The starting design is a nanobody of 122 residues that meets its target, a DUF2442 domain-containing protein, with its CDR loops and part of its framework.

Target sequence: MAAPRLKITALRAAIPFKLSVSFSDGTHGVFNAAPMLAERGEGTEPLRDRGYFAKVELVNGRPIWPNYFDISPQWLQEEMERRGELERPKPPRRSLGSA

Starting nanobody: QVQLQESGGGSVQPGGSLTLSCAASGYTGSSYIMGWFRQAPGKENEGVAAIFLDDGSTTYADSVKGRFTISRDNAKDTVYLRMNSLKPEDTAIYYCASLRSGYGSRGYRRYWGQGTQVTVSS

Structure prediction before any mutation:
């Protein structure tokens, strides 16, 4: 049985070059995109303009810019975790039978 | 290698319609975005419409919403752009693009077609 595909459920661009992100598994945080943009990968140059960066949209759980640059939600979550940018939801009051 | 073949461009009067198609070959099983960009004389390249091939989600530039529809043939790697209510401002070279979806995925790459001219004039 395959696990549900990880999706972004809330997304907002923040200055400078940051993304406030919530994931479908309850994790969330603020991604600093500046290192990604500095790598000068294909499609990243327009994103170095703050106005353009802010045009990101959430399309079916994926961030996408007007030039159709997009980011894998799985890669993004893993990268945020590695950088210490990811917060897990606080445990619920688990005495009540969370599976 | 992904190869893209565009067709369907031409000249039309304002209010007319055209359908562009883009056939792609050489996919290696990765998820892709297919879409259309356009470049008008003296203007920068702009995205027009895109479709995610894995789930069919679409996005459109505001300037074309309600007039243009992107769609795909599920049996083939072919994407269509139906353009209705064409305006002189839609005159441009239209480029098909295919992008492996998801920065950070191995094999991220963008592929471009040769372009097809759309001219809307009286």
């Amino acid at each position: 049985m395959a696990a549900p595909r990880l999706k972004i459920t809330a997304l907002r661009a923040a200055i400078p070059f940051k993304l406030s992100v919530s994931f479908s598994d309850g994790t969330h945080g603020v991604f600093n995109a500046a290192p990604m943009l500095a790598e000068r990968g294909e499609g990243t140059e327009p994103l170095r303009d703050r106005g353009y960066f802010a045009k990101v949209e959430l399309v079916n759980g994926r961030p996408i810019w007007p030039n159709y640059f997009d980011i894998s939600p799985q890669w993004l979550q893993e990268e945020m975790e590695r950088r210490g940018e990811l917060e897990r939801p606080k445990p619920p009051r688990r005495s009540l039978g969370s599976a | 290698q992904v190869q893209l073949q565009e067709s369907g461009g031409g000249s039309v009067q304002p209010g007319g319609s055209l359908t562009l198609s883009c056939a792609a070959s050489g996919y290696t099983g990765s998820s892709y975005i297919m879409g259309w960009f356009r470049q008008a004389p003296g203007k920068e390249n702009e995205g027009v419409a895109a479709i995610f091939l894995d789930d069919g989600s679409t996005t459109y530039a505001d300037s074309v919403k309600g007039r243009f529809t992107i769609s795909r043939d599920n049996a083939k790697d072919t994407v269509y752009l139906r353009m209705n209510s064409l305006k002189p401002e839609d005159t441009a070279i239209y480029y098909c693009a295919s992008l492996r979806s998801g920065y950070g995925s191995r094999g991220y790459r963008r592929y471009w077609g040769q372009g097809t001219q759309v001219t809307v004039s009286s």

Residues are numbered sequentially along each chain, without an antibody numbering scheme. All structures here are computed, as is every verdict on whether a mutation strengthens, weakens or maintains binding.

The binder's F37, A50, T59 and L99 surround Y68 in a target loop. CDR2 lies against the target's strand residues V59, R62 and I64, while CDR3 reaches from the loop residue D70 to the helical M36, E39 and E42. Each step mutates the best design so far, called the reference.

## Step 1: F52Y and R110E

What happens with F52Y in CDR2 and R110E in CDR3? The result is a large predicted loss. In the reference, F52 rests against the target's V59, R62 and I64, and R110 bonds to its E42 and N67. The variant cannot be placed reliably, but a glutamate facing E42 is a plausible source of repulsion.

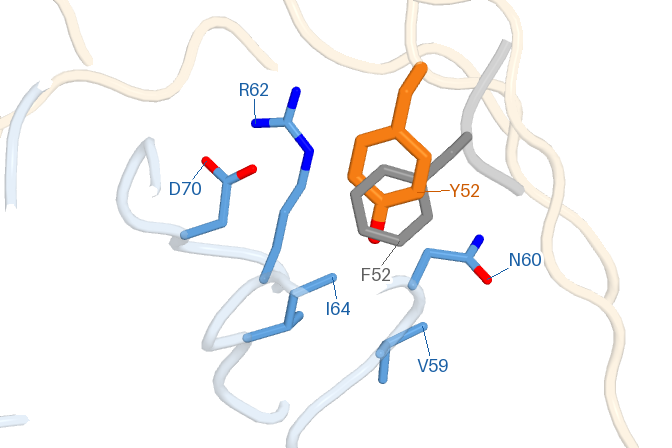
F52Y beside target V59, R62 and I64, with the old side chain gray, the new one orange and target residues blue. Each close-up shows one of several predicted models, with close polar atoms joined by dashes; a bond that most other predictions lack is treated as absent in the text.

## Step 2: F52L and D55R

How does CDR2 take F52L with D55R? The pair is predicted to destabilize the complex greatly, and its position on the target is uncertain. Leucine offers less surface than the F52 ring. Arginine replaces a hydrogen-bond partner of the target's N60 and may bring positive charge near its R62.

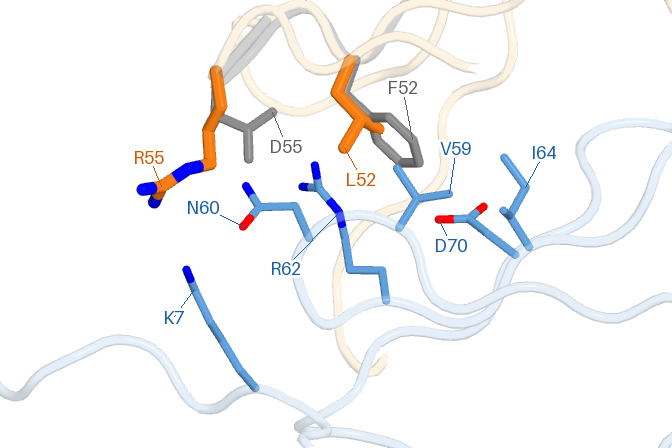
F52L and D55R laid onto the earlier design's pose, near target V59, N60, R62 and I64.

## Step 3: D54E

Does lengthening a CDR2 acid with D54E matter? Predicted binding is essentially unchanged. D54 forms a salt bridge with the target's R62, whereas E54 pairs with its R5. One ion pair apparently substitutes for the other, and the reference keeps D54.

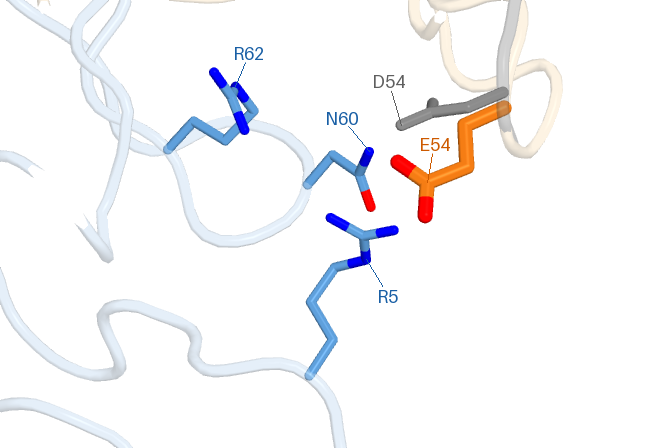
D54E with target R5, N60 and R62.

## Step 4: S101D and R109Y

What about S101D and R109Y in CDR3? They bring a large predicted loss. S101 only grazes the target's D70, and R109 its E42. There is no dependable model of the new contacts, but adding an acid and removing a base could both be costly beside these acidic residues.

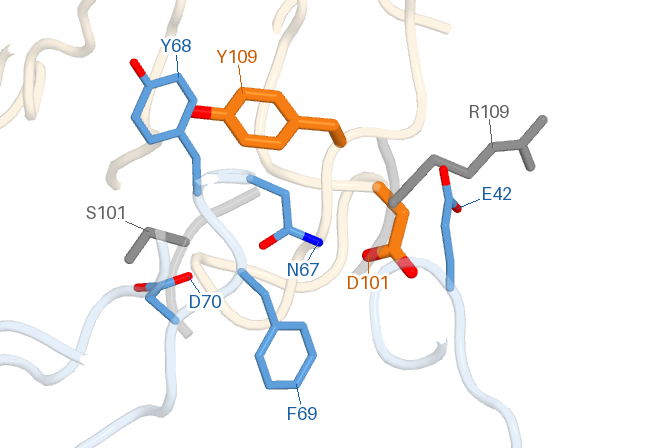
S101D and R109Y laid onto the earlier design's pose, near target E42 and D70.

## Step 5: D54S and G102R

Can the binder accommodate D54S in CDR2 and G102R in CDR3? The outcome is a predicted loss, with no trustworthy pose. Serine cannot keep the salt bridge to the target's R62. G102 bonds to the target's D70 through its backbone, a close approach that may leave little room for arginine.

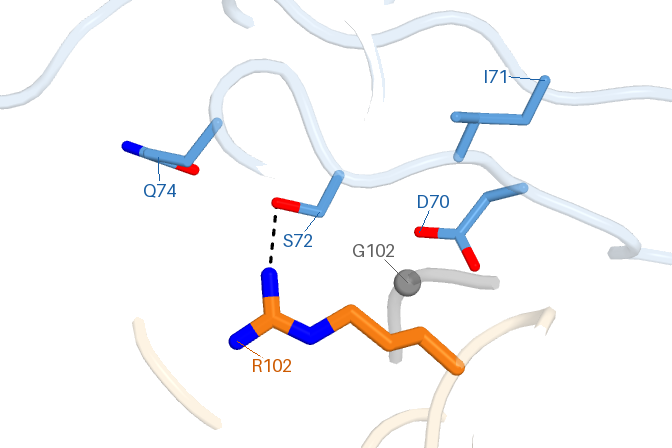
G102R near target D70, I71 and S72.

## Step 6: R109D and R110L

What follows when R109D and R110L replace neighboring CDR3 arginines? The complex is predicted to be far less stable, and its geometry is unresolved. Both arginines lie by the target's E42, with R110 also bonding to the N67 backbone. An acid and a hydrocarbon probably suit this negative surface poorly.

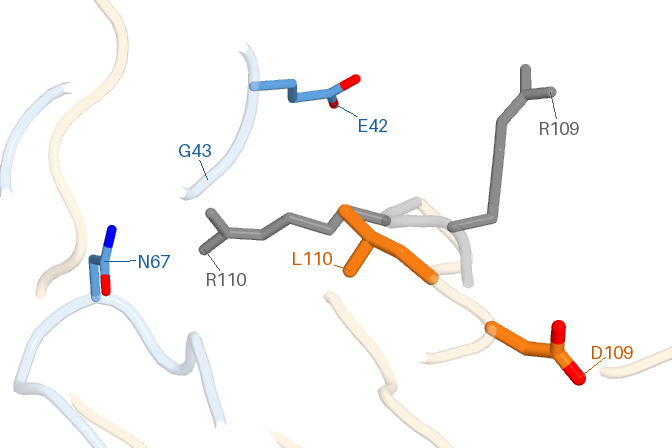
R109D and R110L near target E42, G43 and N67.

## Step 7: F52P

How does F52P fare in CDR2? Alone, it causes a large predicted loss and leaves the docking uncertain. Proline removes the ring that covers the target's V59, R62 and I64, and it also constrains the backbone. Either effect could be responsible.

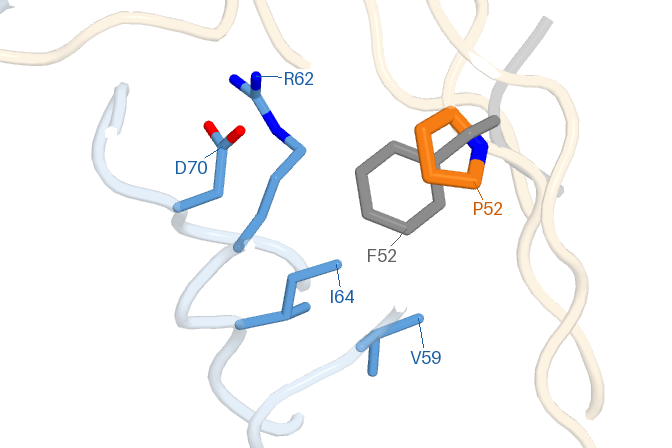
F52P beside target V59, R62 and I64.

## Step 8: Y103S

What does trimming CDR3 with Y103S do? It yields a predicted gain and becomes the reference. Y103 lies against the target's M36, F69, I71 and W75, hydrogen-bonds to E39 and pairs its backbone with D70 and S72. Serine merely brushes W75. Meanwhile, the binder's R106 gains a salt bridge to the target's E39, and R110 loses its bond to the N67 backbone. The loop may settle more comfortably without the ring, though the contacts alone do not explain the gain.

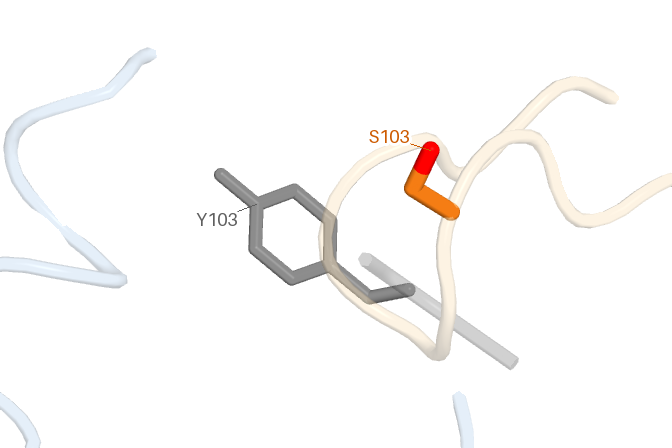
Y103S with the old binder laid onto the new pose, and no target residue near enough to draw.

## Step 9: D55S and G104L

Where do D55S in CDR2 and G104L in CDR3 lead? To a large predicted loss. In the current reference, D55 forms salt bridges with the target's R5 and R62. Serine keeps only the hydrogen bond to N60, and the binder's D54 loses its bridge to R62 too. L104 makes fuller contact with the target's W75, and binder S57 settles against N60, but these may not repay the lost charge pairing.

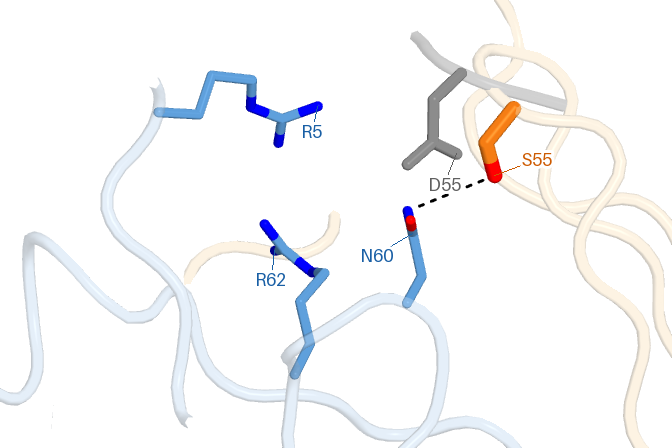
D55S with target R5, N60 and R62.

## Step 10: Y32S and T59D

What comes of Y32S in CDR1 with T59D in CDR2? They are predicted to destabilize the complex severely, leaving no credible placement. Y32 only skims the target's R62 and D70, while the binder's T59 leans on Y68. Aspartate might be unwelcome beside that ring and the target's nearby E57.

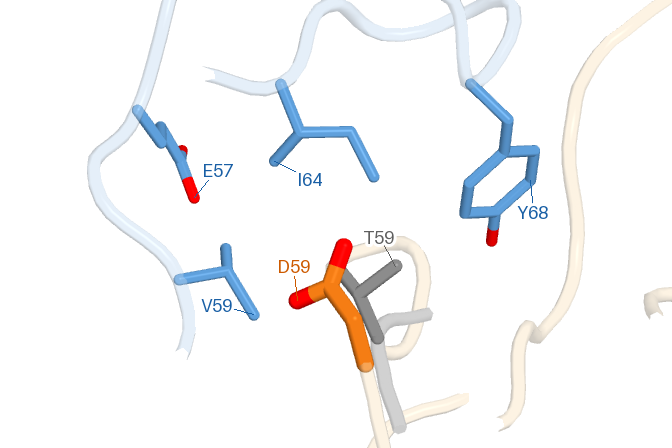
T59D near target E57, V59, I64 and Y68.

## Step 11: I33L and A50S

Do the modest swaps I33L in CDR1 and A50S in CDR2 make a difference? They produce a large predicted loss. I33 sits against the target's D70, and A50 against its Y68. The variant's pose is unreliable, but altered branching or an added hydroxyl could disturb a close fit.

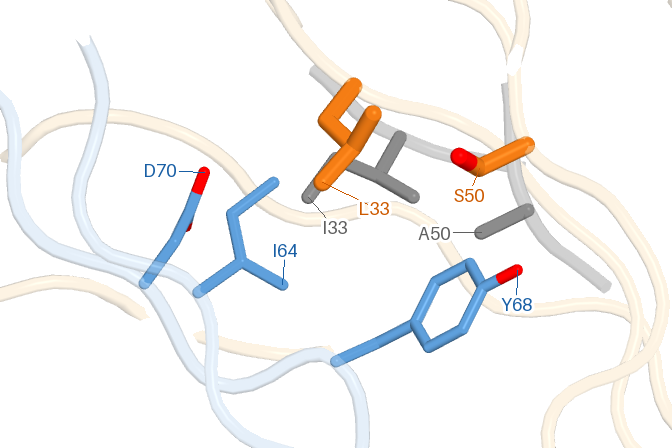
I33L and A50S near target I64, Y68 and D70.

## Step 12: Y32V and M34V

What if CDR1 receives Y32V and M34V? The pair is predicted to stabilize the complex, and both mutations enter the reference. Y32's slight contact with the target's R62 and D70 disappears, and position 34 has no lasting target contact before or after. The benefit may come from how CDR1 is supported, since no direct contact accounts for it.

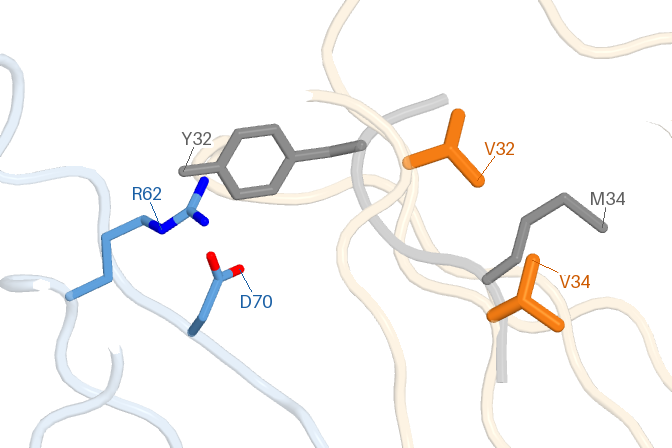
Y32V and M34V with target R62 and D70.

## Step 13: R110E

What does R110E in CDR3 do by itself? It gives a large predicted loss. R110's salt bridge with the target's E42 turns into a close meeting of negative charges. The binder's D55, T59 and Y108 also lose bonds to the target's R62, E57 and N67 respectively, although S103 gains contact with W75. Repulsion is the likely cause, and may have contributed in step 1.

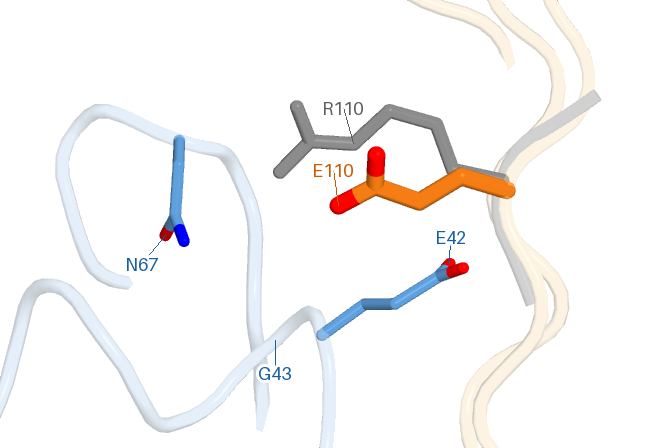
R110E beside target E42, G43 and N67.

## Step 14: D54L and G102E

How do D54L in CDR2 and G102E in CDR3 compare with the reference? Predicted binding falls sharply, and no pose is convincing. Leucine cannot form D54's salt bridge with the target's R62. Glutamate adds bulk and like charge where the glycine backbone meets the target's D70, so both mutations are suspects.

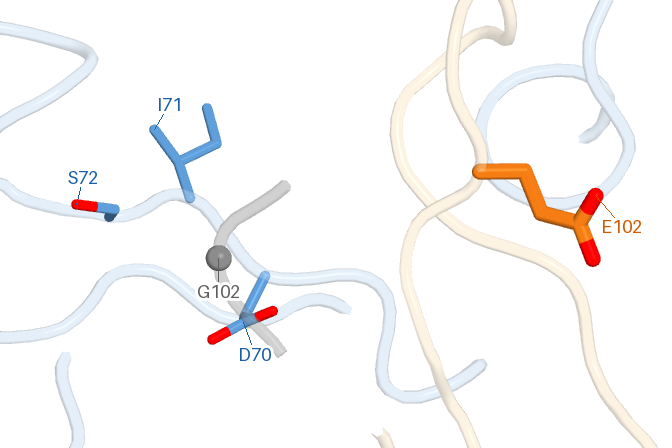
G102E laid onto the earlier design's pose, near target D70, I71 and S72.

## Step 15: L99V

What is the effect of shortening a CDR3 side chain with L99V? It is a predicted loss. L99 now only lightly contacts the target's N67 and Y68. Valine sits more fully against Y68, but the binder's T59 loses touch with that ring, suggesting that the new contact comes at the expense of the surrounding fit.

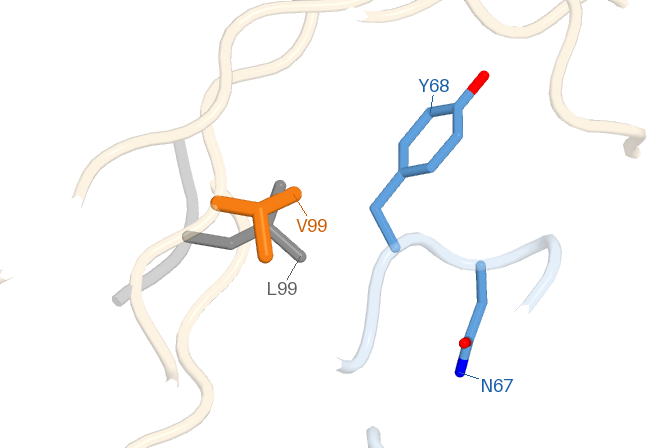
L99V beside target N67 and Y68.

## Step 16: T59R and G102H

What happens when T59R in CDR2 accompanies G102H in CDR3? A large predicted loss follows. R59 turns a hydrogen bond with the target's E57 into a salt bridge and retains contact with target V59, but leaves Y68. H102 reaches the target's M36, F69 and W75 and pairs its backbone with D70 and S72, much as Y103 once did. The binder's D55 loses its bridge to R62, and S105 leaves the target's T44. The larger side chains may displace more useful interactions than they add.

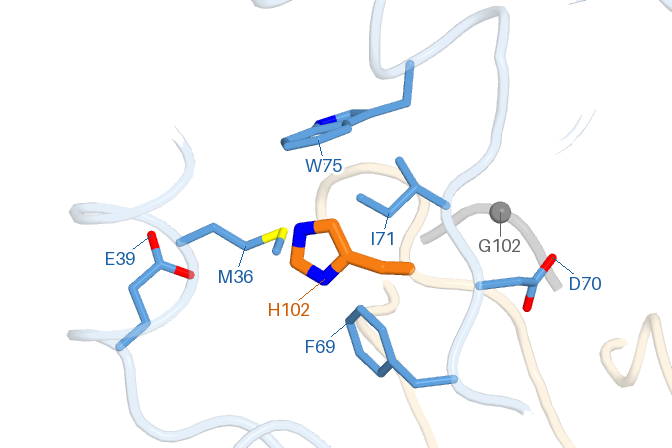
G102H with the old binder laid onto the new pose, near target M36, F69, D70 and W75.

## Step 17: A50Y

How does the interface respond to A50Y in CDR2? This mutation is predicted to destabilize it greatly, with no reliable pose. Alanine's methyl group already meets the target's Y68, so a whole aromatic ring probably has nowhere to go.

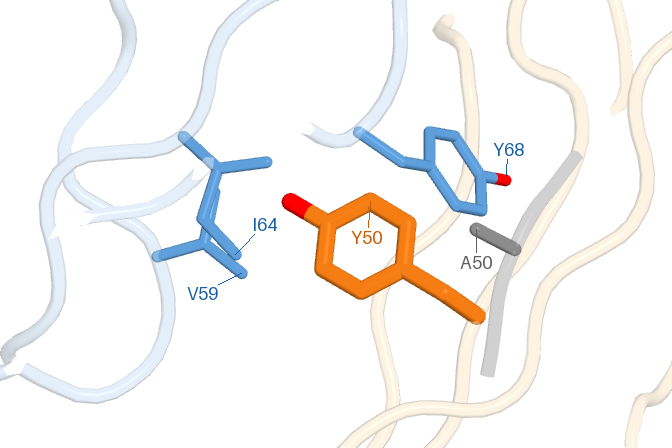
A50Y near target V59, I64 and Y68.

## Step 18: S57N and S105T

What do S57N in CDR2 and S105T in CDR3 change? Together they give a predicted loss. The binder's S57 hydrogen-bonds to the target's N60 and R62, whereas asparagine simply rests against N60. T105 keeps the bond to the target's E39 but shifts from T44 toward M36 and F69, and binder Y108 loses its bond to the N67 backbone. The lost hydrogen bonds may outweigh the added packing.

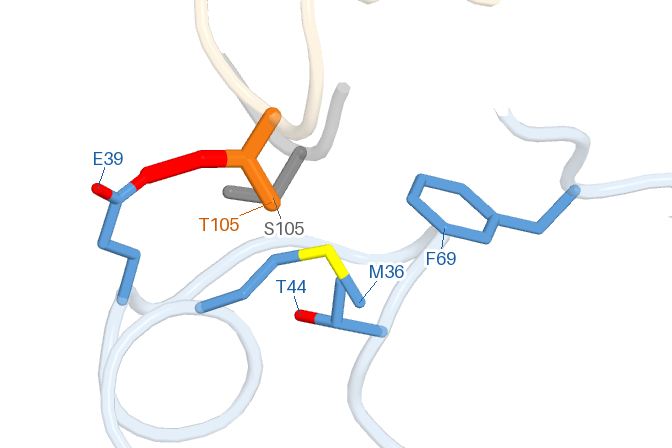
S105T with target M36, E39, T44 and F69.

## Step 19: L99Q and Y108F

How does CDR3 fare with L99Q and Y108F? The result is a predicted gain, and both mutations are kept. Q99 replaces a glancing contact with a hydrogen bond to the target's Y68 backbone. F108 stays against the target's E42, G43 and F69, giving up tyrosine's bond to the N67 backbone, which the binder's R110 regains. These polar groups may be better matched, though neither mutation is tested alone.

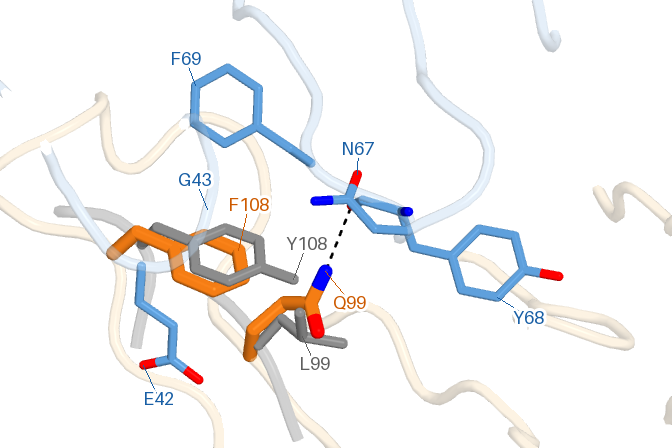
L99Q and Y108F near target E42, N67, Y68 and F69.

The best design overall carries Y32V, M34V, L99Q, Y103S and Y108F. It shows a large predicted gain over the start, and its interface is modelled with confidence.

Final nanobody: QVQLQESGGGSVQPGGSLTLSCAASGYTGSSVIVGWFRQAPGKENEGVAAIFLDDGSTTYADSVKGRFTISRDNAKDTVYLRMNSLKPEDTAIYYCASQRSGSGSRGFRRYWGQGTQVTVSS

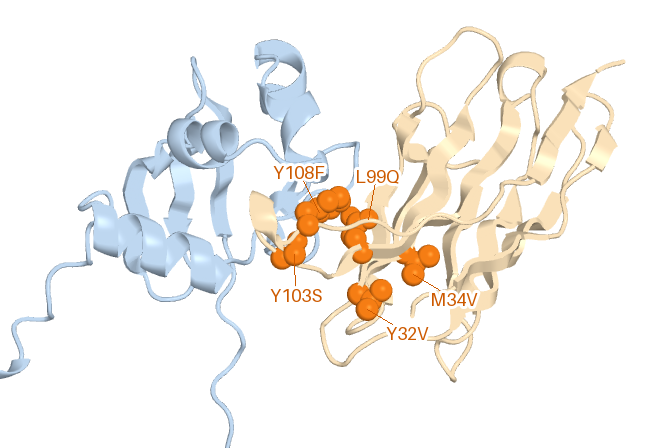
The whole final complex, with the target pale blue, the binder pale orange and side chains that differ from the start as orange spheres.

The predictions favor a close fit around the target's N67 to D70 loop. The binder supplies F37 and a small A50 against Y68, backbone bonds from V48 and A49, and a polar Q99 for the Y68 backbone. I33, S101 and an unencumbered G102 meet D70. On the target's strands, the favored arrangement is the binder's F52 ring over V59, R62 and I64, acids at 54 and 55 for R62, and small hydroxyl side chains at 57 and 59. Toward the helical residues, it is F108 against E42, G43 and F69, S105 and R106 by E39, arginine at 110 and a small serine at 103.

The clearest things to avoid, according to the predictions, are an acid at binder position 110, bulk at 50 and proline at 52. Enlarging G102 or removing the CDR2 acids also looks unfavorable, though that evidence comes only from paired mutations. Extra contact at one position is no guarantee of a predicted gain, so each mutation is best judged by what happens across the whole interface.